Biochemist: Let's begin with the surface this nanobody covers. The target is peptide deformylase from a Planctomycetota bacterium, an enzyme that trims the formyl group from new bacterial proteins. The binder lies over acid-rich loops, a strand edge and a less polar pocket beside them. Here are the starting sequences, numbered sequentially along each chain.
Target, peptide deformylase: MPVDPSTLAVVTYPAPILRTRSTPVEGITDEVRAVALRMIELMFASDGIGLAANQVGLPWRLFVAHVPASDDPDDPRSPESDTPTATGAPTVYINPVLSDPERDLTPMEEGCLSLPEIHGEVRRPSQITITALDLQGRRFTQRGAGLLARCWQHEVDHLEGVLILDRMTPASRLRNRARVRDLEDGAQGRPS
Starting binder, a nanobody: QVQLQESGGGLVQAGGSLKLSCTASGLLSSFYAVGWFRQIARKKREFVASILRRSGSTNYLDSVKGRFIISRDDAKNTLYLQMNSLKPEDTAVYYCAAGSNNWGPRNSAFYQYWGQGTQVTVSS

Backbone model:
Amino acid sequence: MPVDPSTLAVVTYPAPILRTRSTPVEGITDEVRAVALRMIELMFASDGIGLAANQVGLPWRLFVAHVPASDDPDDPRSPESDTPTATGAPTVYINPVLSDPERDLTPMEEGCLSLPEIHGEVRRPSQITITALDLQGRRFTQRGAGLLARCWQHEVDHLEGVLILDRMTPASRLRNRARVRDLEDGAQGRPS
Amino acid sequence: QVQLQESGGGLVQAGGSLKLSCTASGLLSSFYAVGWFRQIARKKREFVASILRRSGSTNYLDSVKGRFIISRDDAKNTLYLQMNSLKPEDTAVYYCAAGSNNWGPRNSAFYQYWGQGTQVTVSS
Repeated sequence: MPVDPSTLAVVTYPAPILRTRSTPVEGITDEVRAVALRMIELMFASDGIGLAANQVGLPWRLFVAHVPASDDPDDPRSPESDTPTATGAPTVYINPVLSDPERDLTPMEEGCLSLPEIHGEVRRPSQITITALDLQGRRFTQRGAGLLARCWQHEVDHLEGVLILDRMTPASRLRNRARVRDLEDGAQGRPS
Repeated sequence: QVQLQESGGGLVQAGGSLKLSCTASGLLSSFYAVGWFRQIARKKREFVASILRRSGSTNYLDSVKGRFIISRDDAKNTLYLQMNSLKPEDTAVYYCAAGSNNWGPRNSAFYQYWGQGTQVTVSS
């Protein structure tokens, strides 16, 4: 049964799909293209920089991202270096694979559209390589750094059923404990 | 397109207090987070405090926790920063900021709208 893109919406933790390992997209059909374009719309509507198919209820190995460039000297980002830190346009990643992570981990606060009002410090490699298919089925490989590399790792985690709840530091887990419990209790209909 | 305007800065002696205000051309309650950052000359902007839309949860820079209080008055569409027990190291330009992105309320990169800044100077 084909997916109707207009019915897609961001799902919230603890929805089971967020803990489901995605399966590869076997063909890049009109359905896949329409879903990807809808996911870009939802990402922008939420002011997000990335969105994985799990977050819209689909077990597909697909995510979208747009990490805007910045001339801010406190946070410069560019799509046009050998190791970009931004995207030039919204980008679709089908069947993505990460490789060659930099050994040093850099901390940064992350949030998630599926974890409302939960933020935590996550340590990740500052550079990494992604290989994926685009919407035309063409394979591409790109090394990235900074916020772009972090975004790729965050979104690929979603495709593995991994959330920042699993990655954040112990201090961040403690800080968020009550909010996580509230989300879990709300889904079970338990009185607060 | 959303314009933010800070006020309330000035000169104060160490141990004193100031209250900063921030008004906006659009509803502050419509943003995921609103907050205050500060900039000491030739340094990156430093997170000071934020407040989240839904829960009203607050976040503070460790060095100001217990001395600074962020609050929001939705009826007046105004964000406040009450700064108590001020120290010379609190001297900076203070900026009001608003953002719709839920990735990092402590990270300046995720705030889309900024005010012009107001100078706070704490004399020893």

Structural biologist: In the starting model, the binder's CDR3 does most of the work. Its Trp103 fills the pocket, touching the target's Ile49, Leu147, Arg150 and His154. Ser100 and Asn101 meet the target's Asp47, while Pro105 and Arg106 sit by Glu109. From CDR1 and CDR2, Tyr32, Leu52, Arg54 and Ser55 gather around Glu117, and Tyr32 also reaches His119. Bear in mind that these structures, and every rise or fall in binding we discuss, are computed predictions that no measurement has confirmed.

Biochemist: Round 1 combines three changes: Leu52 to Ile and Ser55 to Asp in CDR2, and Asn107 to Arg in CDR3. Do they reduce the binder's affinity for the target?

Structural biologist: Yes, the predicted affinity drops far below the parent's, so the start remains the parent. There, Leu52 rests against Glu117, Ser55 hydrogen-bonds Glu117 through both backbone and side chain, and Asn107 grazes Met108 and Glu109. The variant has no reliable model, so its contacts can't be read. One possible reason is that Asp55 puts a second negative charge beside Glu117, but the three changes can't be separated.

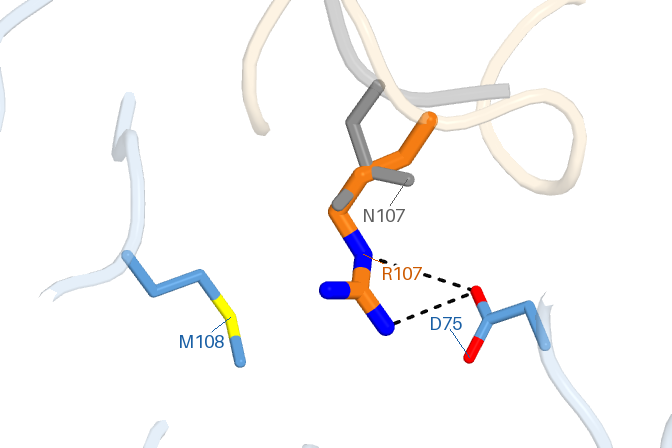
Close-up of Asn107 to Arg, with the old side chain in gray, the new one in orange and the target's Asp75 and Met108 in blue. These views use one predicted model apiece and draw its polar contacts as dashes; only those that persist from model to model count as bonds in the text.

Biochemist: Round 2 is Leu52 to Tyr alone. Is it likely to gain or lose affinity?

Structural biologist: Likely neither; the predicted affinity is about the same, and the parent stays. Leu52 touches only Glu117, whereas Tyr52 lies against Glu117 and His119 and hydrogen-bonds His119. Elsewhere, Asn102 gains a backbone bond with Asp47 as Ser100 loses its packing there. Perhaps those shifts offset each other.

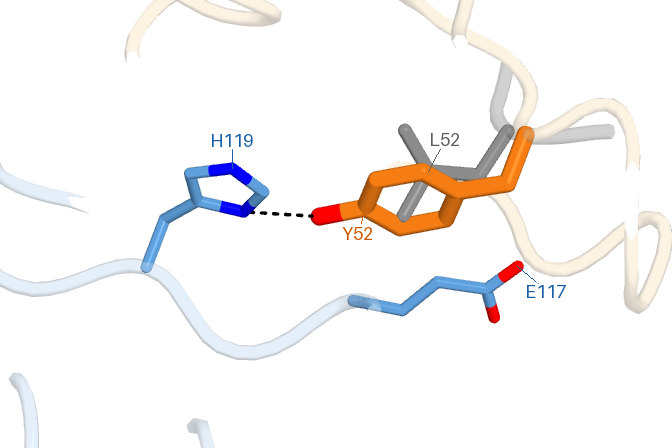
Close-up of Leu52 to Tyr beside the target's Glu117 and His119.

Biochemist: Round 3 pairs Leu52 to Lys with Pro105 to Met in CDR3. If we make both, do we lose affinity?

Structural biologist: Yes, the predicted affinity falls a long way, and the parent stays. Leu52 sits on Glu117, and Pro105 sits against Glu109 and His119. The variant gives no trustworthy pose. A lysine might be expected to suit Glu117, so charge doesn't explain the fall, and neither change can be blamed alone.

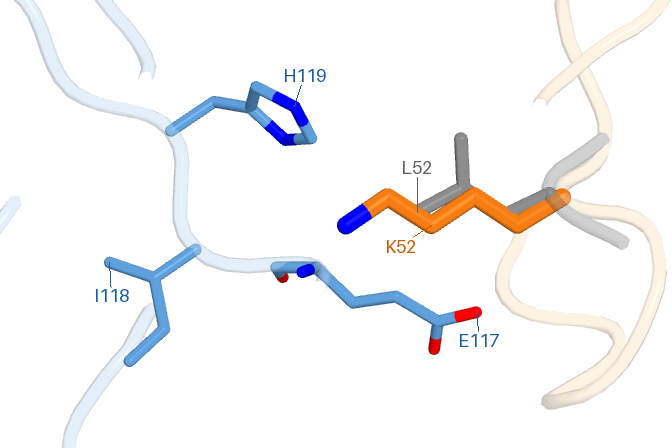
Close-up of Leu52 to Lys, laid onto the earlier design's pose, with the target's Glu117, Ile118 and His119.

Biochemist: Round 4 is Ser100 to Ala in CDR3. Does it reduce affinity?

Structural biologist: No, the prediction leaves it about as it was, and the parent is unchanged. Ser100 hydrogen-bonds Asp47 and rests against it; Ala100 has no steady contact with the target. Ala109 gains a backbone bond to Arg77, which may compensate. The serine's own contact seems to be worth little here.

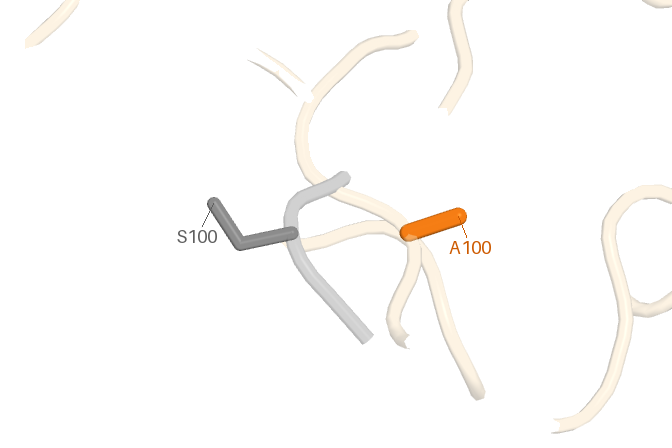
Close-up of Ser100 to Ala, the old binder laid onto the new pose, with no target residue close enough to be drawn.

Biochemist: Round 5 joins Ser57 to Arg in CDR2 with Pro105 to Ile. Gain or loss?

Structural biologist: Likely a gain: the predicted affinity is better, and both changes enter the parent. Ser57 has no steady contact, while the Arg57 side chain lies against Glu117 and hydrogen-bonds its backbone. Ile105 keeps its place on His119 and gains a backbone bond to Glu109. Trp103 now bonds the backbone of Glu109 rather than that of Gly111. Arginine's positive charge plausibly suits Glu117, though the pair shares the credit.

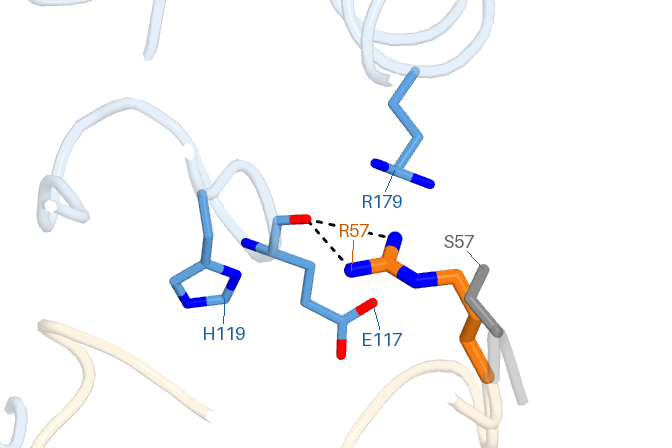
Close-up of Ser57 to Arg beside the target's Glu117, His119 and Arg179.

Biochemist: Round 6 is Ser100 to Leu alone. Do we lose affinity if we make it?

Structural biologist: Yes, by a large predicted margin, so the parent stays. Ser100 rests against Asp47, but Leu100 only grazes it, and Lys44 in the framework loses its contact with Asp74. A bulky, nonpolar leucine is probably a poor neighbor for a charged aspartate, whereas the much smaller alanine was tolerated in the earlier parent.

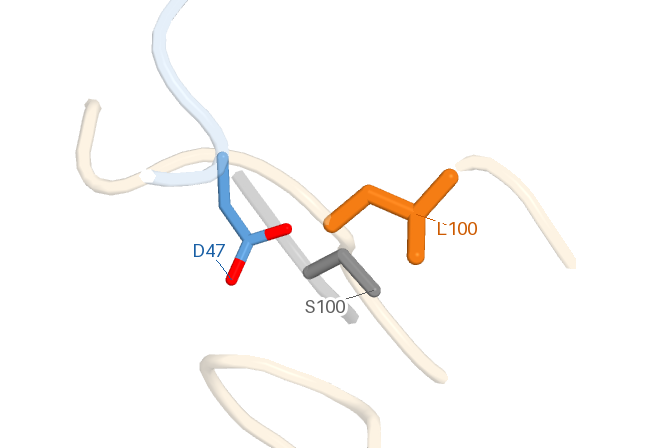
Close-up of Ser100 to Leu beside the target's Asp47.

Biochemist: Round 7 takes Tyr32 to Phe in CDR1 together with Ser100 to Thr. Does that reduce affinity?

Structural biologist: Yes, the predicted loss is large, and the parent stays. The Tyr32 side chain hydrogen-bonds His119 and the backbone of Glu117, and Ser100 touches Asp47. No dependable pose emerges for the variant. Phenylalanine lacks the hydroxyl needed for Tyr32's bonds, which may contribute, but Thr100 changed too.

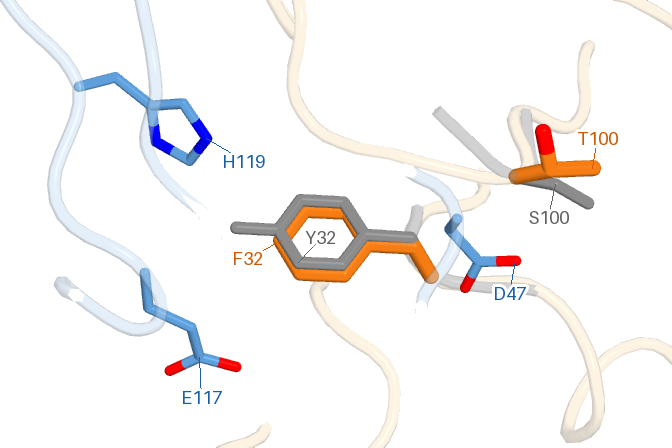
Close-up of Tyr32 to Phe and Ser100 to Thr, laid onto the earlier design's pose, with the target's Asp47, Glu117 and His119.

Biochemist: Round 8 makes three CDR3 changes: Ser100 to Arg, Trp103 to Met and Ala109 to Asp. How would you judge the affinity?

Structural biologist: Likely to be lost, and heavily, by the prediction; the parent stays. Trp103 occupies the pocket among Ile49, Leu147, Cys151 and His154, Ser100 touches Asp47, and Ala109 sits on Asp75. The variant can't be placed with confidence. Asp109 would bring like charge to Asp75, one plausible problem among three untested separately.

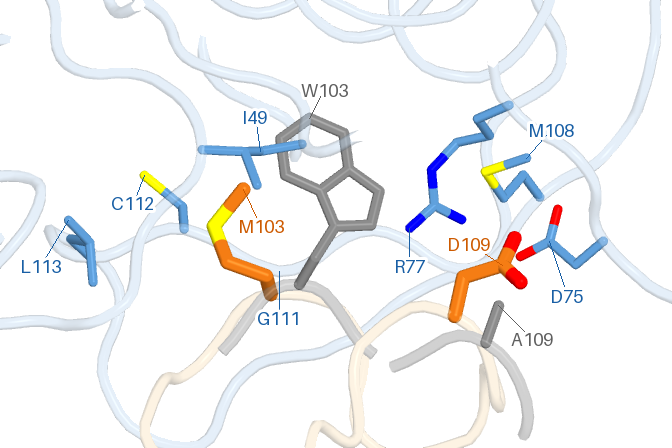
Close-up of Trp103 to Met and Ala109 to Asp near target residues including Ile49, Asp75, Arg77 and Leu113.

Biochemist: Round 9 returns to Leu52 to Tyr, now on the parent with Arg57 and Ile105. Do we lose affinity?

Structural biologist: No, we are predicted to gain it, and Tyr52 joins the parent. Leu52 touches Glu117 alone; Tyr52 covers Glu117 and His119 and hydrogen-bonds His119. Tyr32 gives up its own His119 bond, and Asn101 settles against Asp47. Tyrosine offers both an aromatic ring and a polar group, which probably helps, but the contacts don't show why the same change was neutral in the first parent.

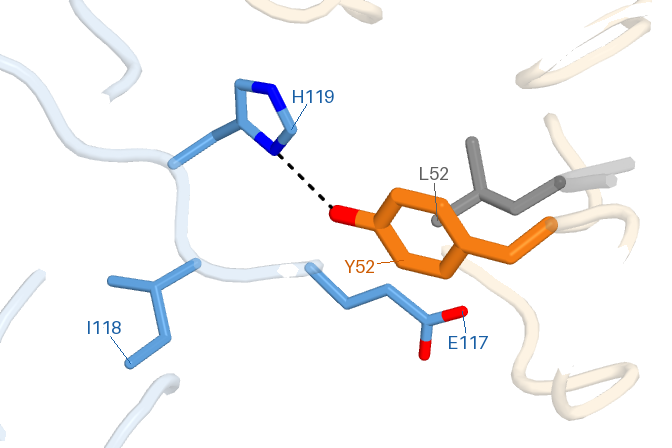
Close-up of Leu52 to Tyr beside the target's Glu117, Ile118 and His119.

Biochemist: Round 10 brings Tyr32 to Asn, Arg57 to Tyr and Asn102 to Ser. Do they reduce affinity?

Structural biologist: No, together they are predicted to raise it, and all three enter the parent. Asn32 merely brushes Glu117, so Tyr32's contacts are mostly given up. Arg57 pairs with Glu117 but sits near the like-charged Arg179; Tyr57 instead rests on Ala178 and Arg179 and hydrogen-bonds Asp182. Ser102 keeps its contact with Leu113 and its backbone bond to His119. Arg53 and Arg54 gain backbone bonds to Glu117. Removing the charge clash at 57 may help, but no single change earns the credit.

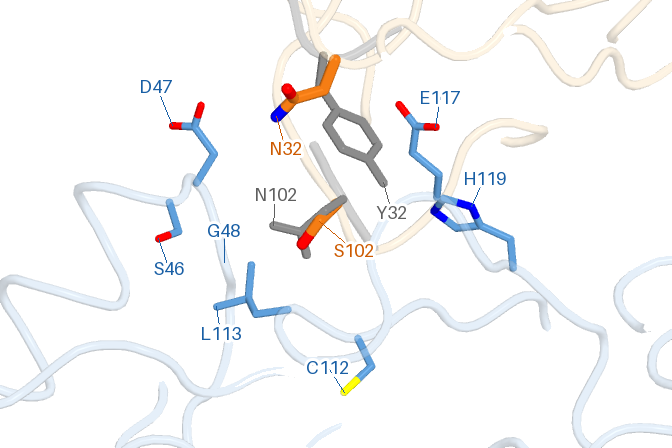
Close-up of Asn102 to Ser and Tyr32 to Asn near target residues including Asp47, Leu113, Glu117 and His119.

Biochemist: Round 11 has Trp103 to Tyr, Ile105 to Thr and Ala109 to Phe. Likely to gain or lose?

Structural biologist: Likely to lose, with a large predicted drop; the parent stays. Tyr103 keeps Ile49 but leaves Leu147, Arg150 and His154, and Phe110 also lets go of Leu147. Thr105 holds its old contacts and adds a side-chain bond to Glu109, while Phe109 moves from Asp75 to Pro68 and Arg77. Tyrosine's smaller ring probably fills the pocket less well, though the changes came as a set.

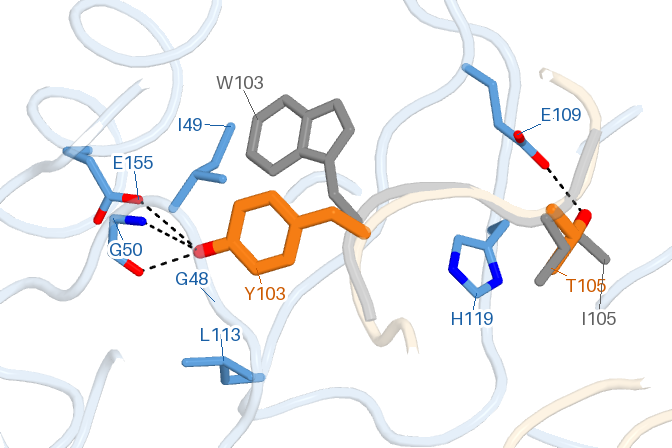
Close-up of Trp103 to Tyr and Ile105 to Thr near target residues including Ile49, Glu109, Leu113 and His119.

Biochemist: Round 12 pairs Tyr52 to Arg with Arg54 to Thr, both in CDR2. Does affinity fall?

Structural biologist: Yes, it is predicted to fall sharply, and the parent stays. Tyr52 touches Glu117, His119 and Arg179, and hydrogen-bonds His119; Arg54 rests on Glu117 and bonds it through its backbone. The variant's pose is too uncertain to read. An arginine at 52 would face the like-charged Arg179, a possible cause, with Thr54 confounding it.

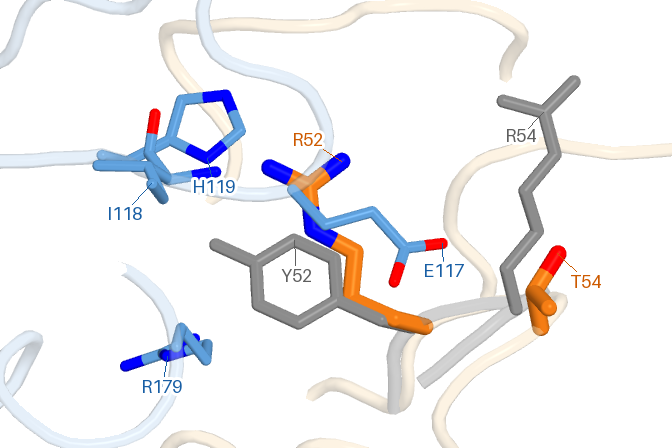
Close-up of Tyr52 to Arg and Arg54 to Thr, laid onto the earlier design's pose, with the target's Glu117, Ile118, His119 and Arg179.

Biochemist: Round 13 is Ile105 to Gln with Ser108 to Phe, both in CDR3. Does it reduce affinity?

Structural biologist: Yes, the predicted reduction is large; the parent stays. Gln105 retains Ile105's contacts with Glu109 and His119. Ser108 only skims Asp72 and Asp74, while Phe108 presses on Asp74 and Asp75. The whole pose shifts, and Asn107 loses its bond to Asp75. A nonpolar ring against two acids is a likely misfit, though Gln105 may share the blame.

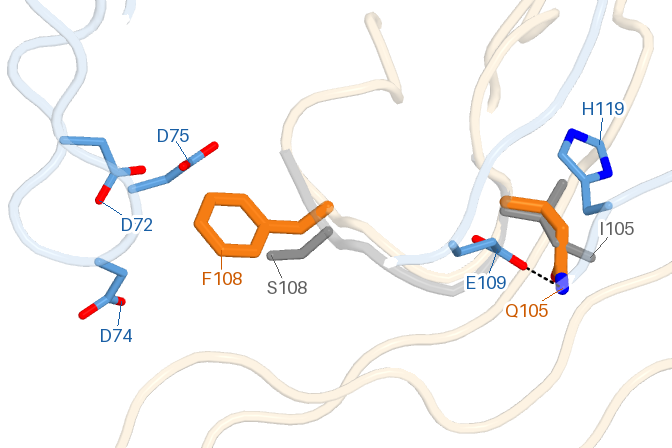
Close-up of Ile105 to Gln and Ser108 to Phe near the target's Asp72, Asp74, Asp75, Glu109 and His119.

Biochemist: Round 14 puts Gly56 to Tyr in CDR2 alongside Ile105 to Lys. Your assessment?

Structural biologist: Likely to lose affinity, again by a wide predicted margin, so the parent stays. Gly56 just grazes Glu117, and Ile105 sits on His119 with a backbone bond to Glu109. There is no reliable pose to compare. Lysine near Glu109 sounds favorable on charge, so the contacts leave this result unexplained.

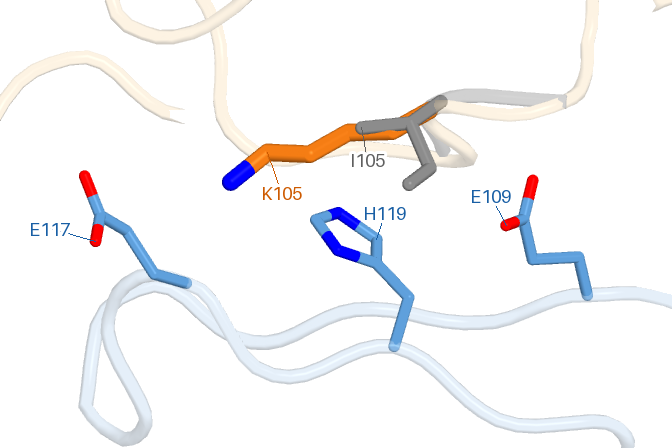
Close-up of Ile105 to Lys, laid onto the earlier design's pose, with the target's Glu109, Glu117 and His119.

Biochemist: Round 15 changes Asn101 to Ile and Gly104 to Thr, both in CDR3. If we make them, do we lose affinity?

Structural biologist: No, the prediction is a gain, and both enter the parent. Asn101 grazes Asp47; Ile101 grazes Asp47 and Ile49. Gly104 has only slight contact with Glu109 and His119, whereas Thr104 hydrogen-bonds Glu109, and Phe110 gains contact with Arg77. Threonine supplies a polar side chain that glycine lacks, a plausible help, but the two changes weren't separated.

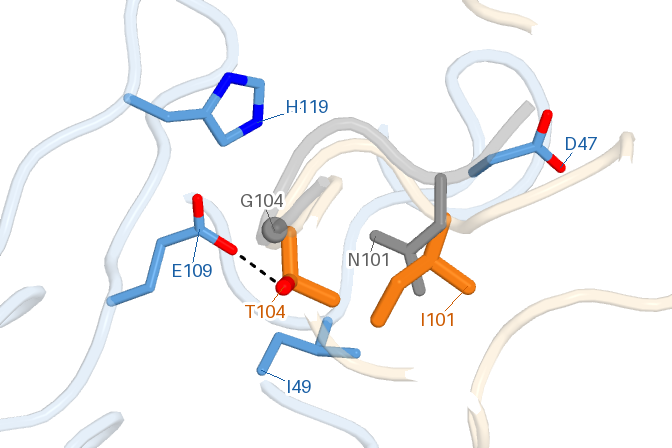
Close-up of Asn101 to Ile and Gly104 to Thr beside the target's Asp47, Ile49, Glu109 and His119.

Biochemist: Round 16 is Tyr52 to Trp alone. Does it reduce affinity?

Structural biologist: Yes, and the predicted loss is large. Trp52 still lies against Glu117 and His119, but the hydrogen bond to His119 is gone, as is Arg53's backbone bond to Glu117. Thr104 gains packing on Glu109, evidently not enough. An aromatic ring alone seems insufficient at 52; the lost polar contact probably matters.

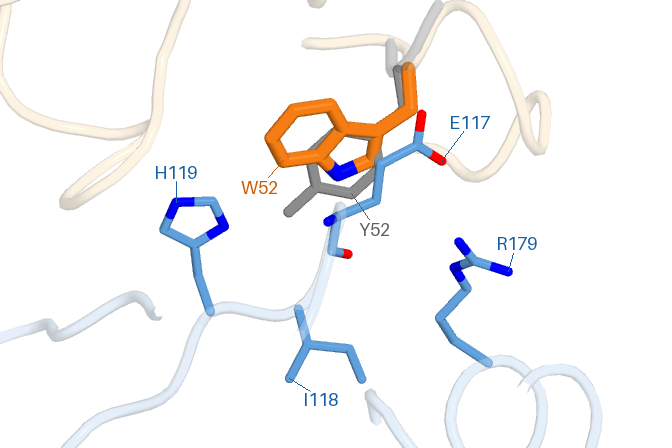
Close-up of Tyr52 to Trp beside the target's Glu117, Ile118, His119 and Arg179.

Biochemist: So which design finishes best?

Structural biologist: The parent from round 15, predicted to bind far more strongly than the start. It carries Asn32, Tyr52, Tyr57, Ile101, Ser102, Thr104 and Ile105.
Final binder: QVQLQESGGGLVQAGGSLKLSCTASGLLSSFNAVGWFRQIARKKREFVASIYRRSGYTNYLDSVKGRFIISRDDAKNTLYLQMNSLKPEDTAVYYCAAGSISWTIRNSAFYQYWGQGTQVTVSS

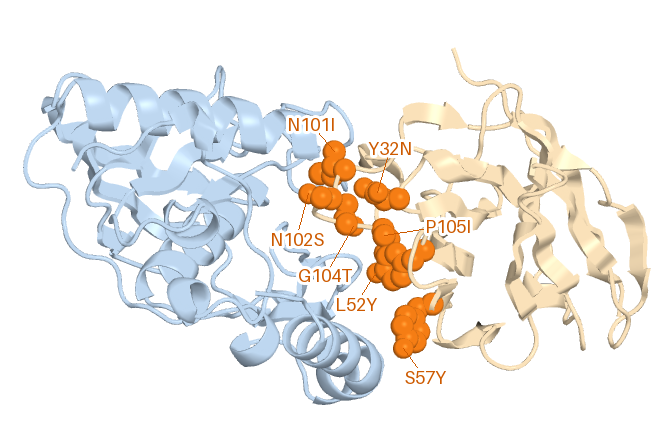
The whole final complex, with the target in pale blue, the binder in pale orange and the side chains that differ from the start as orange spheres.

Biochemist: What does this target want from a binder, then?

Structural biologist: The predictions favor a large aromatic at 103, where Trp103 fills the pocket by Ile49, Leu147 and His154; both replacements fell badly, though always in company. At 52 they favor tyrosine, which combines a ring with a hydrogen bond to His119. Tryptophan alone lost heavily there, and tyrosine's own benefit depended on the parent. At 57, tyrosine suits Ala178, Arg179 and Asp182, and at 104 threonine can bond Glu109, but both arrived with other changes.

Position 100 should stay small: alanine was neutral and leucine alone was costly. At 105, isoleucine is the safest choice, since methionine, threonine, glutamine and lysine all appeared in losing combinations, none tested singly. Tyr32 looks dispensable once Tyr52 holds His119. Arg106, never varied, forms a salt bridge with Glu109 in the final model, and Lys44 rests on Asp74, so keeping those positive charges seems sensible.

As for what to avoid, be wary of adding acids at 55 or 109, close to Glu117 and Asp75, or a bulky nonpolar side chain at 108, against Asp74 and Asp75. Those warnings come from combined changes, so they are cautions rather than rules.